# Nanobody variants against a Candidatus Shapirobacteria nucleotidyltransferase

Target nucleotidyltransferase (possibly a single domain): MGILNLGIDSQAVSRLEEVLQISPTSIIKDSAIQRFEFCMDLTWKILKTILEQEHGIIVKSPKETFKMAYQNKLINYDQKWIDFVDLRNNTVHTYNEELANQTFSQLPGFLILVKKLINSLNKQK

Starting nanobody, numbered sequentially along the chain: QVQLVESGGGSVQAGGSLRLSCAASGYTDDLNAMGWFRQAPGKEREGVAALIIFLRTTYYADSVKGRFTVSLDNAKNTVYLQMNSLKPEDTALYYCAARATVGPFSLEPSQFDYWGQGTQVTVSA

A model of the two together, with the target as the first chain:
Amino acid sequence: MGILNLGIDSQAVSRLEEVLQISPTSIIKDSAIQRFEFCMDLTWKILKTILEQEHGIIVKSPKETFKMAYQNKLINYDQKWIDFVDLRNNTVHTYNEELANQTFSQLPGFLILVKKLINSLNKQK
Amino acid sequence: QVQLVESGGGSVQAGGSLRLSCAASGYTDDLNAMGWFRQAPGKEREGVAALIIFLRTTYYADSVKGRFTVSLDNAKNTVYLQMNSLKPEDTALYYCAARATVGPFSLEPSQFDYWGQGTQVTVSA
């Protein structure tokens, strides 16, 4: 696992949690969505690294990564992770206010899920 | 789903110190904040201190800043309130509270989902 791993992902998750503590404005929502994108990108790449180094499994996409992580008991909620991959992929459309609001409304659930993953991965070390 | 048990209350002379403990049990993985509230006879319940678990960010009522410290022992799922330089005005029933909801945060009773039974703190002149 590279030095970019859990420490940087935890920091990205903290930045998302900080912005979700603030009453939302359009600027706050945009910041939260951007921080969510970064969290998703770091998280699937960390799982990819763990699968490669500790399980000998090569994965080439975020969806494959979360599916293999579930099969190897690194995570418990593979469909929710797949749904968040789709949400992350659709953030390019959040210049539309309605789509931005829909995306933003999902971020509390994402935060709960990703914090559980980080805590679980820290305990395994 | 979550049980909170306070301890450490008691009687002390003004200028003294007490340390309150709150042990959380049950389904605690979803908790994002823990804190302390107090209620003196004839008054509304008011926020004293809280800690955002993942961020370790602390919040304090103005009346206790510099005298009280909230802290967390993750290994024991226990939050503490160290109360120094106690005043008769600190006399109250002190409640532990926990928050599972994600969203804008304030030190208000309505922001907290789970409550303990309370522990009495009495500060004599």

All structures and outcomes here come from computer predictions, not from measurements.

## Variant 1

Q: The starting design is the parent, meaning the best so far. Its CDR3 residue P104 rests against target loop residues I22 and S23. Suppose P104->Y is introduced. What happens to binding?

A: It is predicted to weaken. The variant has no reliable placement on the target, perhaps because proline's ring holds CDR3 in shape.

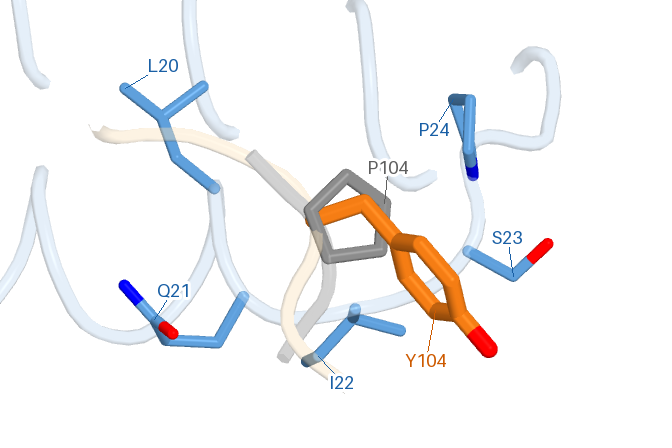
P104->Y near target L20 to P24, with the old side chain gray, the new one orange and the target blue. Each close-up shows one of several predicted models, with close polar atoms joined by dashes; the text goes by what most predictions agree on, which may be fewer bonds.

## Variant 2

Q: In the binder's CDR2, F54 lies against target helix residues V13, S14 and K115. Does F54->I improve or worsen binding?

A: It worsens predicted binding greatly, and the docking becomes uncertain. Isoleucine is hydrophobic too, but probably cannot cover the same surface as a flat ring.

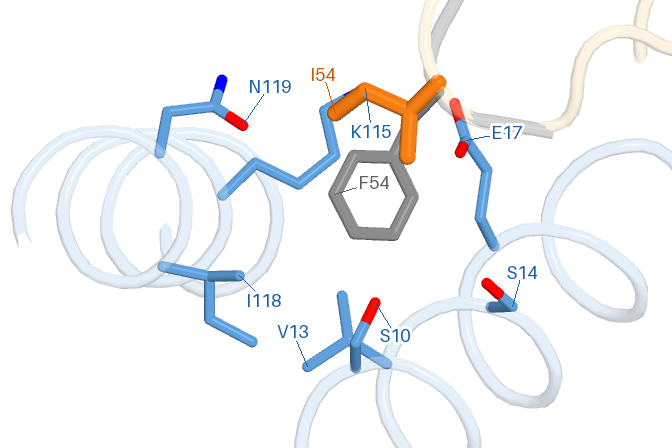
F54->I, overlaid on the parent's pose, near target V13, S14 and K115.

## Variant 3

Q: Were the binder to carry P104->T, replacing the proline beside target I22 and S23, how would it fare against the parent?

A: Far worse, by prediction, with no dependable binding mode. Like tyrosine, threonine lacks proline's backbone constraint, which may matter more here than size.

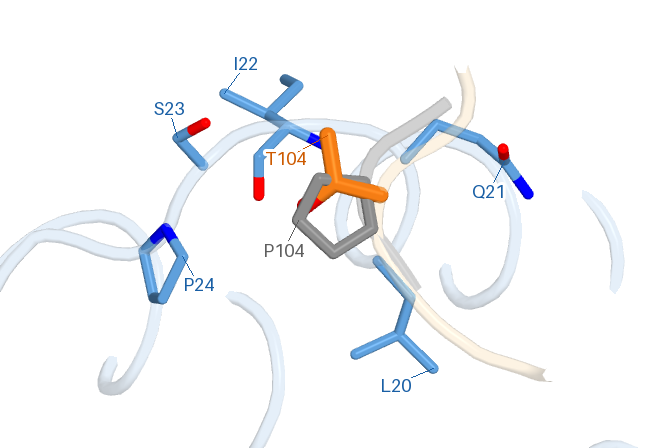
P104->T, overlaid on the parent's pose, near target I22 and S23.

## Variant 4

Q: The binder's G103, in CDR3, only grazes target L20 and Q21. Suppose G103->I is introduced. What happens to binding?

A: It is expected to weaken sharply, and the complex is poorly defined. A branched side chain may crowd the target or prevent a backbone turn that glycine allows.

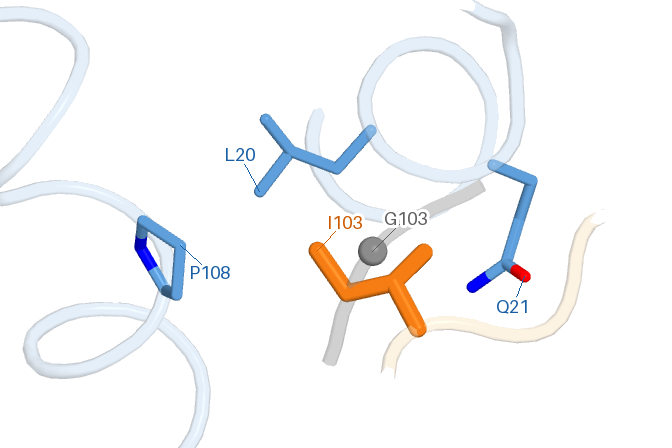
G103->I, overlaid on the parent's pose, near target L20, Q21 and P108.

## Variant 5

Q: Also in CDR3, R99 makes only marginal contact with target Q21. Does R99->I help or hurt binding?

A: It hurts badly in the prediction, leaving the binder's position in doubt. So light a contact does not explain the loss, although isoleucine does give up arginine's reach, charge and hydrogen bonding.

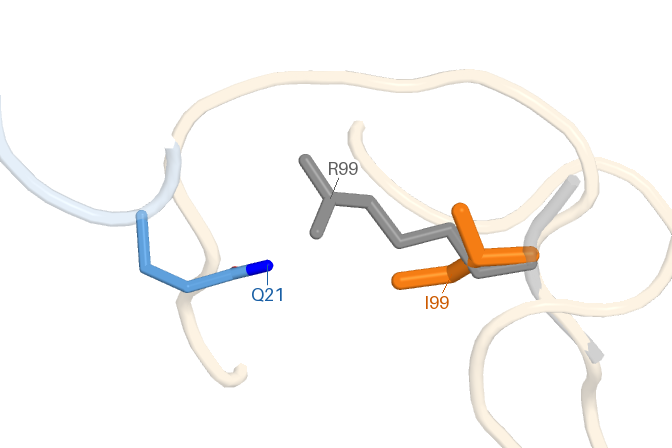
R99->I, overlaid on the parent's pose, near target Q21.

## Variant 6

Q: Were the binder to carry R99->N, putting a small amide where arginine brushes target Q21, how would it compare with the parent?

A: It is predicted to be much worse, with no trustworthy docking. Polarity alone seems insufficient at this position.

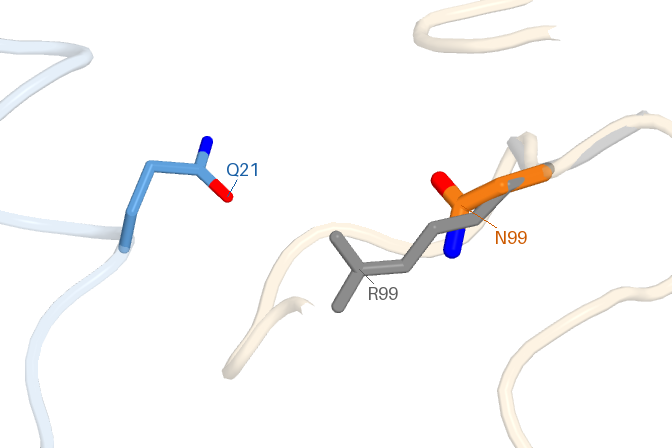
R99->N, overlaid on the parent's pose, near target Q21.

## Variant 7

Q: Suppose R99->Y gives the binder an aromatic ring at that light contact with target Q21. What happens to binding?

A: Predicted binding falls steeply, and no clear arrangement emerges. Bulk and a hydroxyl apparently cannot stand in for a flexible, positively charged side chain.

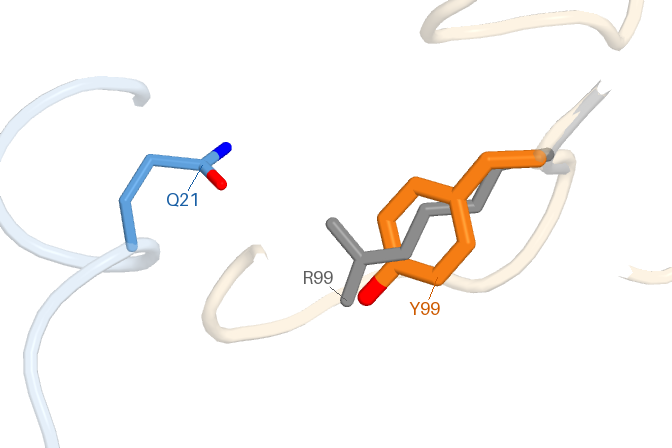
R99->Y, overlaid on the parent's pose, near target Q21.

## Variant 8

Q: Does F54->L, replacing the binder's ring against target V13, S14 and K115, improve or worsen binding?

A: It is computed to worsen it greatly, with the binder's placement unresolved. Leucine and isoleucine fare alike, suggesting that the site needs the ring's size and shape as well as its hydrophobicity.

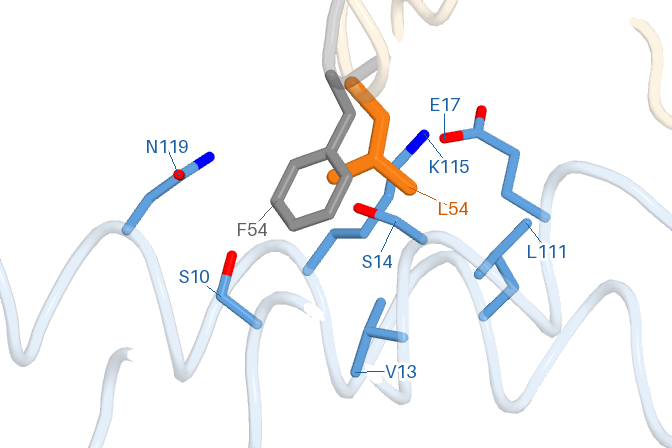
F54->L, overlaid on the parent's pose, near target V13, S14 and K115.

## Variant 9

Q: The binder's V102, in CDR3, nestles among target L20, P108, L111 and I112. How would V102->R fare relative to the parent?

A: Far worse, the prediction says, and without a credible docking. The patch is nonpolar, so a long, charged side chain probably finds neither room nor a partner for its charge.

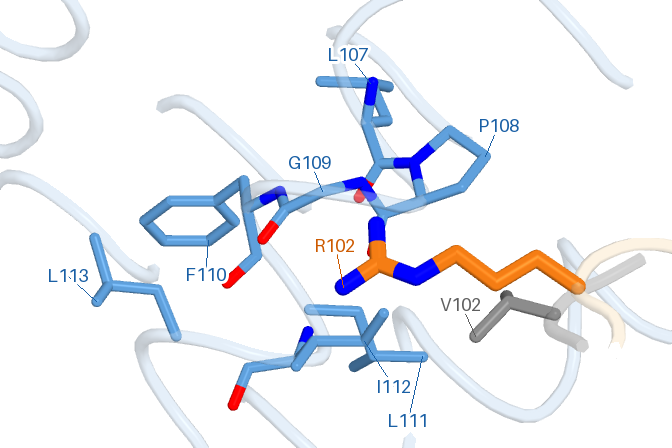
V102->R, overlaid on the parent's pose, near target P108, L111 and I112.

## Variant 10

Q: In CDR2, the binder's I52 just skims target E17 and Q21. Suppose I52->T is introduced. What happens to binding?

A: It is expected to become much weaker, and the pose is uncertain. Smaller, more polar threonine may remove nonpolar bulk that supports the loop or the edge of the interface.

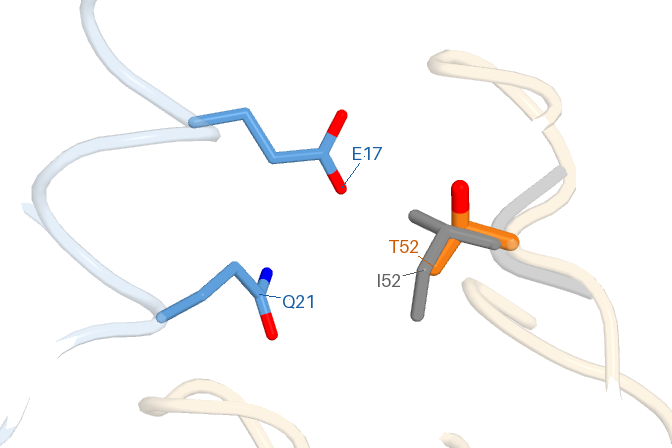
I52->T, overlaid on the parent's pose, near target E17 and Q21.

## Variant 11

Q: Does R99->Q, a fairly long, neutral replacement for the binder's arginine near target Q21, improve or worsen binding?

A: It worsens predicted binding severely, again with no settled placement. All four replacements remove the charged guanidinium group, so that group may matter for reaching Q21 or for organizing CDR3.

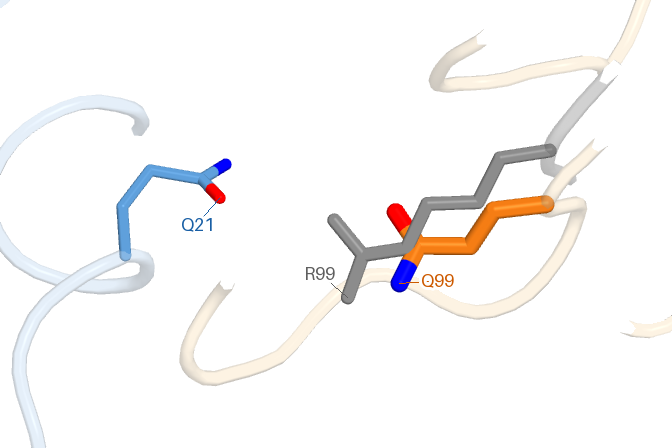
R99->Q, shown with target Q21.

## Variant 12

Q: Were the binder to carry F54->N at its contact with target V13, S14 and K115, how would it compare with the parent?

A: It is modelled as far worse, and its docking cannot be trusted. Asparagine lacks both the ring and its nonpolar surface, consistent with a need for a broad hydrophobic face.

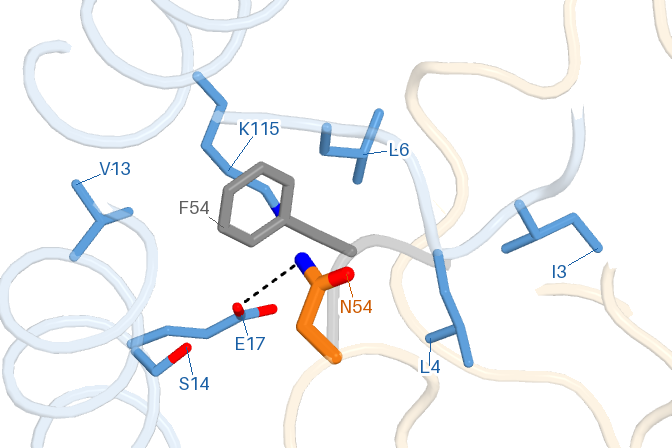
F54->N, shown with target residues including V13, S14, E17 and K115.

## Variant 13

Q: The binder's L55, in CDR2, sits against S14, E17 and E18 on a target helix. Suppose L55->F is introduced. What happens to binding?

A: It is predicted to drop sharply, with no well-defined complex. A wide, rigid ring may fit poorly among these polar side chains.

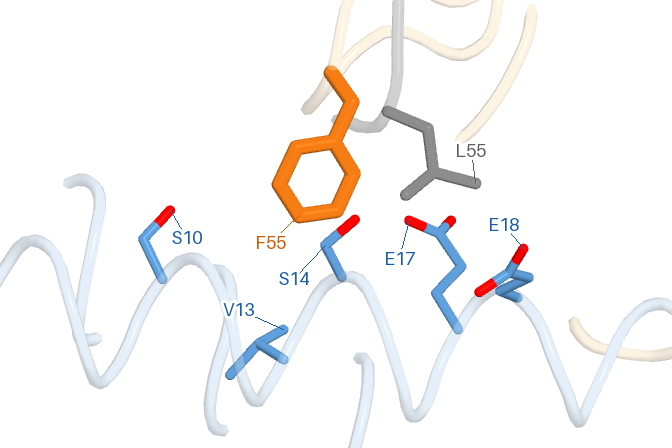
L55->F, shown with target residues including S14, E17 and E18.

## Variant 14

Q: The binder's Y27, in CDR1, has no consistent contact with the target. Does Y27->N improve or worsen binding?

A: Neither; the prediction looks neutral, and the parent is kept. N27 makes no lasting contact either, which probably explains the tolerance.

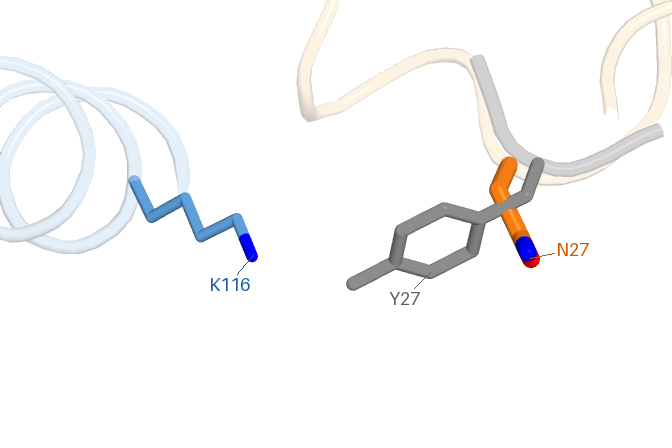
Y27->N, shown with target K116.

## Variant 15

Q: Were the binder to carry L55->Y against target S14, E17 and E18, how would it fare relative to the parent?

A: Much worse in the computed comparison, with no convincing placement. A hydroxyl could in principle hydrogen-bond to a glutamate, but the similar result with phenylalanine points to the ring as the obstacle.

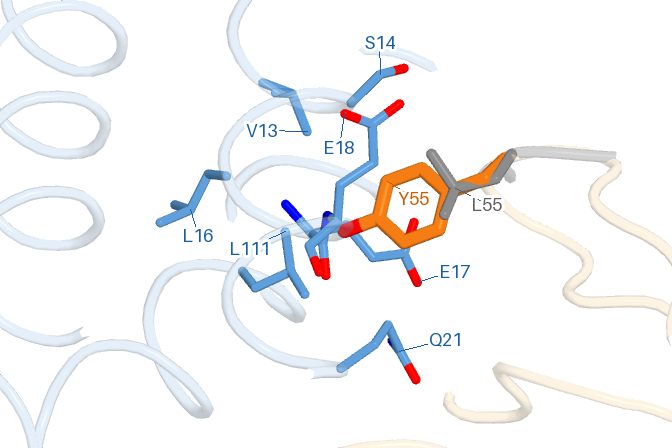
L55->Y, overlaid on the parent's pose, near target S14, E17 and E18.

## Variant 16

Q: Suppose L55->M replaces the binder's leucine on target S14, E17 and E18 with an unbranched side chain. What happens to binding?

A: It is predicted to improve, and this variant becomes the parent. M55 touches the same three residues, so new partners do not explain the gain. Flexible methionine may follow the helix surface more closely than leucine or either ring.

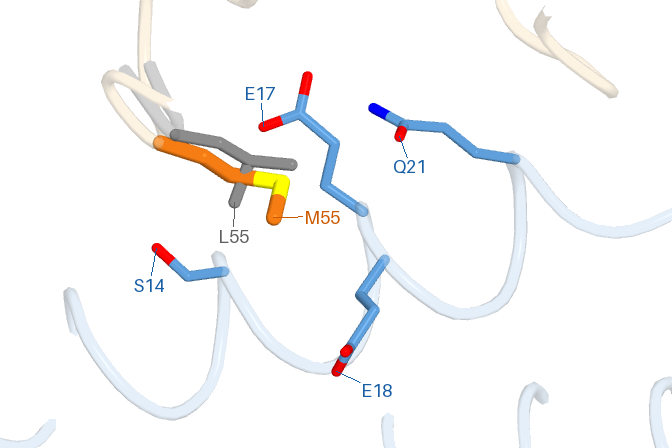
L55->M, shown with target S14, E17, E18 and Q21.

## Variant 17

Q: In the parent carrying M55, the binder's I52 only lightly meets target E17 and Q21. Does I52->F improve or worsen binding?

A: It improves predicted binding greatly and is carried forward. F52 now presses against Q21, while the binder's F105 stops packing against that residue but keeps its backbone hydrogen bond to it. The larger ring probably fills space that isoleucine leaves open, which also fits the loss with smaller threonine.

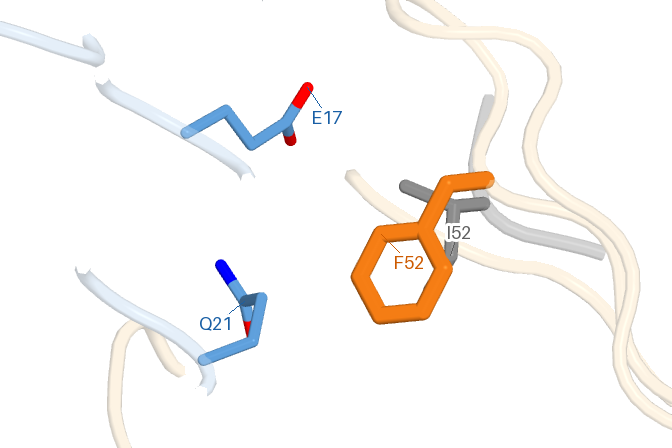
I52->F, shown with target E17 and Q21.

## The resulting design

The best design carries I52->F/L55->M. It is predicted to bind far better than the starting nanobody, and its interface is modelled with confidence.

Its sequence: QVQLVESGGGSVQAGGSLRLSCAASGYTDDLNAMGWFRQAPGKEREGVAALFIFMRTTYYADSVKGRFTVSLDNAKNTVYLQMNSLKPEDTALYYCAARATVGPFSLEPSQFDYWGQGTQVTVSA

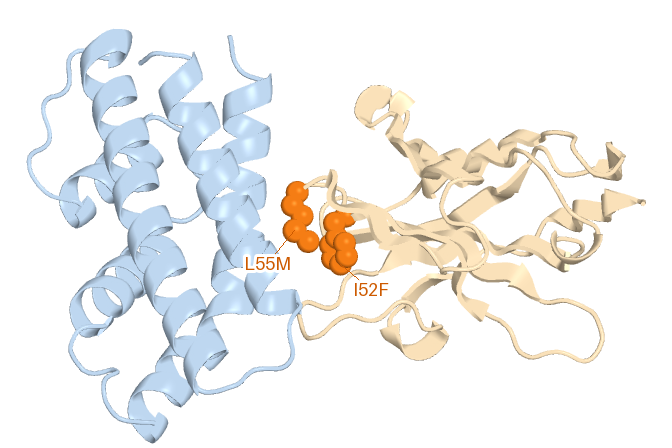
The final complex, with the target pale blue, the binder pale orange and the changed side chains as orange spheres.

## What this target wants from a binder

The predictions favor a binder whose CDR2 lies along the target helix running through S10 to Q21. Phenylalanine at binder position 54 covers target S10, V13, S14, K115 and I118 in the final model. Position 55 favors slim, flexible methionine against S14, E17 and E18, and position 52 favors phenylalanine against Q21.

In CDR3, the predictions favor keeping V102 in the nonpolar patch of target L20, P108, L111 and I112, followed by glycine at 103 and proline at 104, the latter against target I22 and S23. Target Q21 is a focal point: besides meeting F52, it hydrogen-bonds with the binder's R99 in the final model and makes a backbone-to-backbone bond with F105. In CDR1, D30 forms a salt bridge with target K116. Neither D30 nor F105 is varied, so their importance rests on the modelled contacts alone.

The predictions argue against smaller side chains at binder position 54, rings at 55, threonine at 52, arginine at 102, bulk at 103, and replacing R99 or P104. A light contact is no sign of a free position, as I52, R99 and G103 show. The only neutral swap is at Y27, which has no stable contact with the target.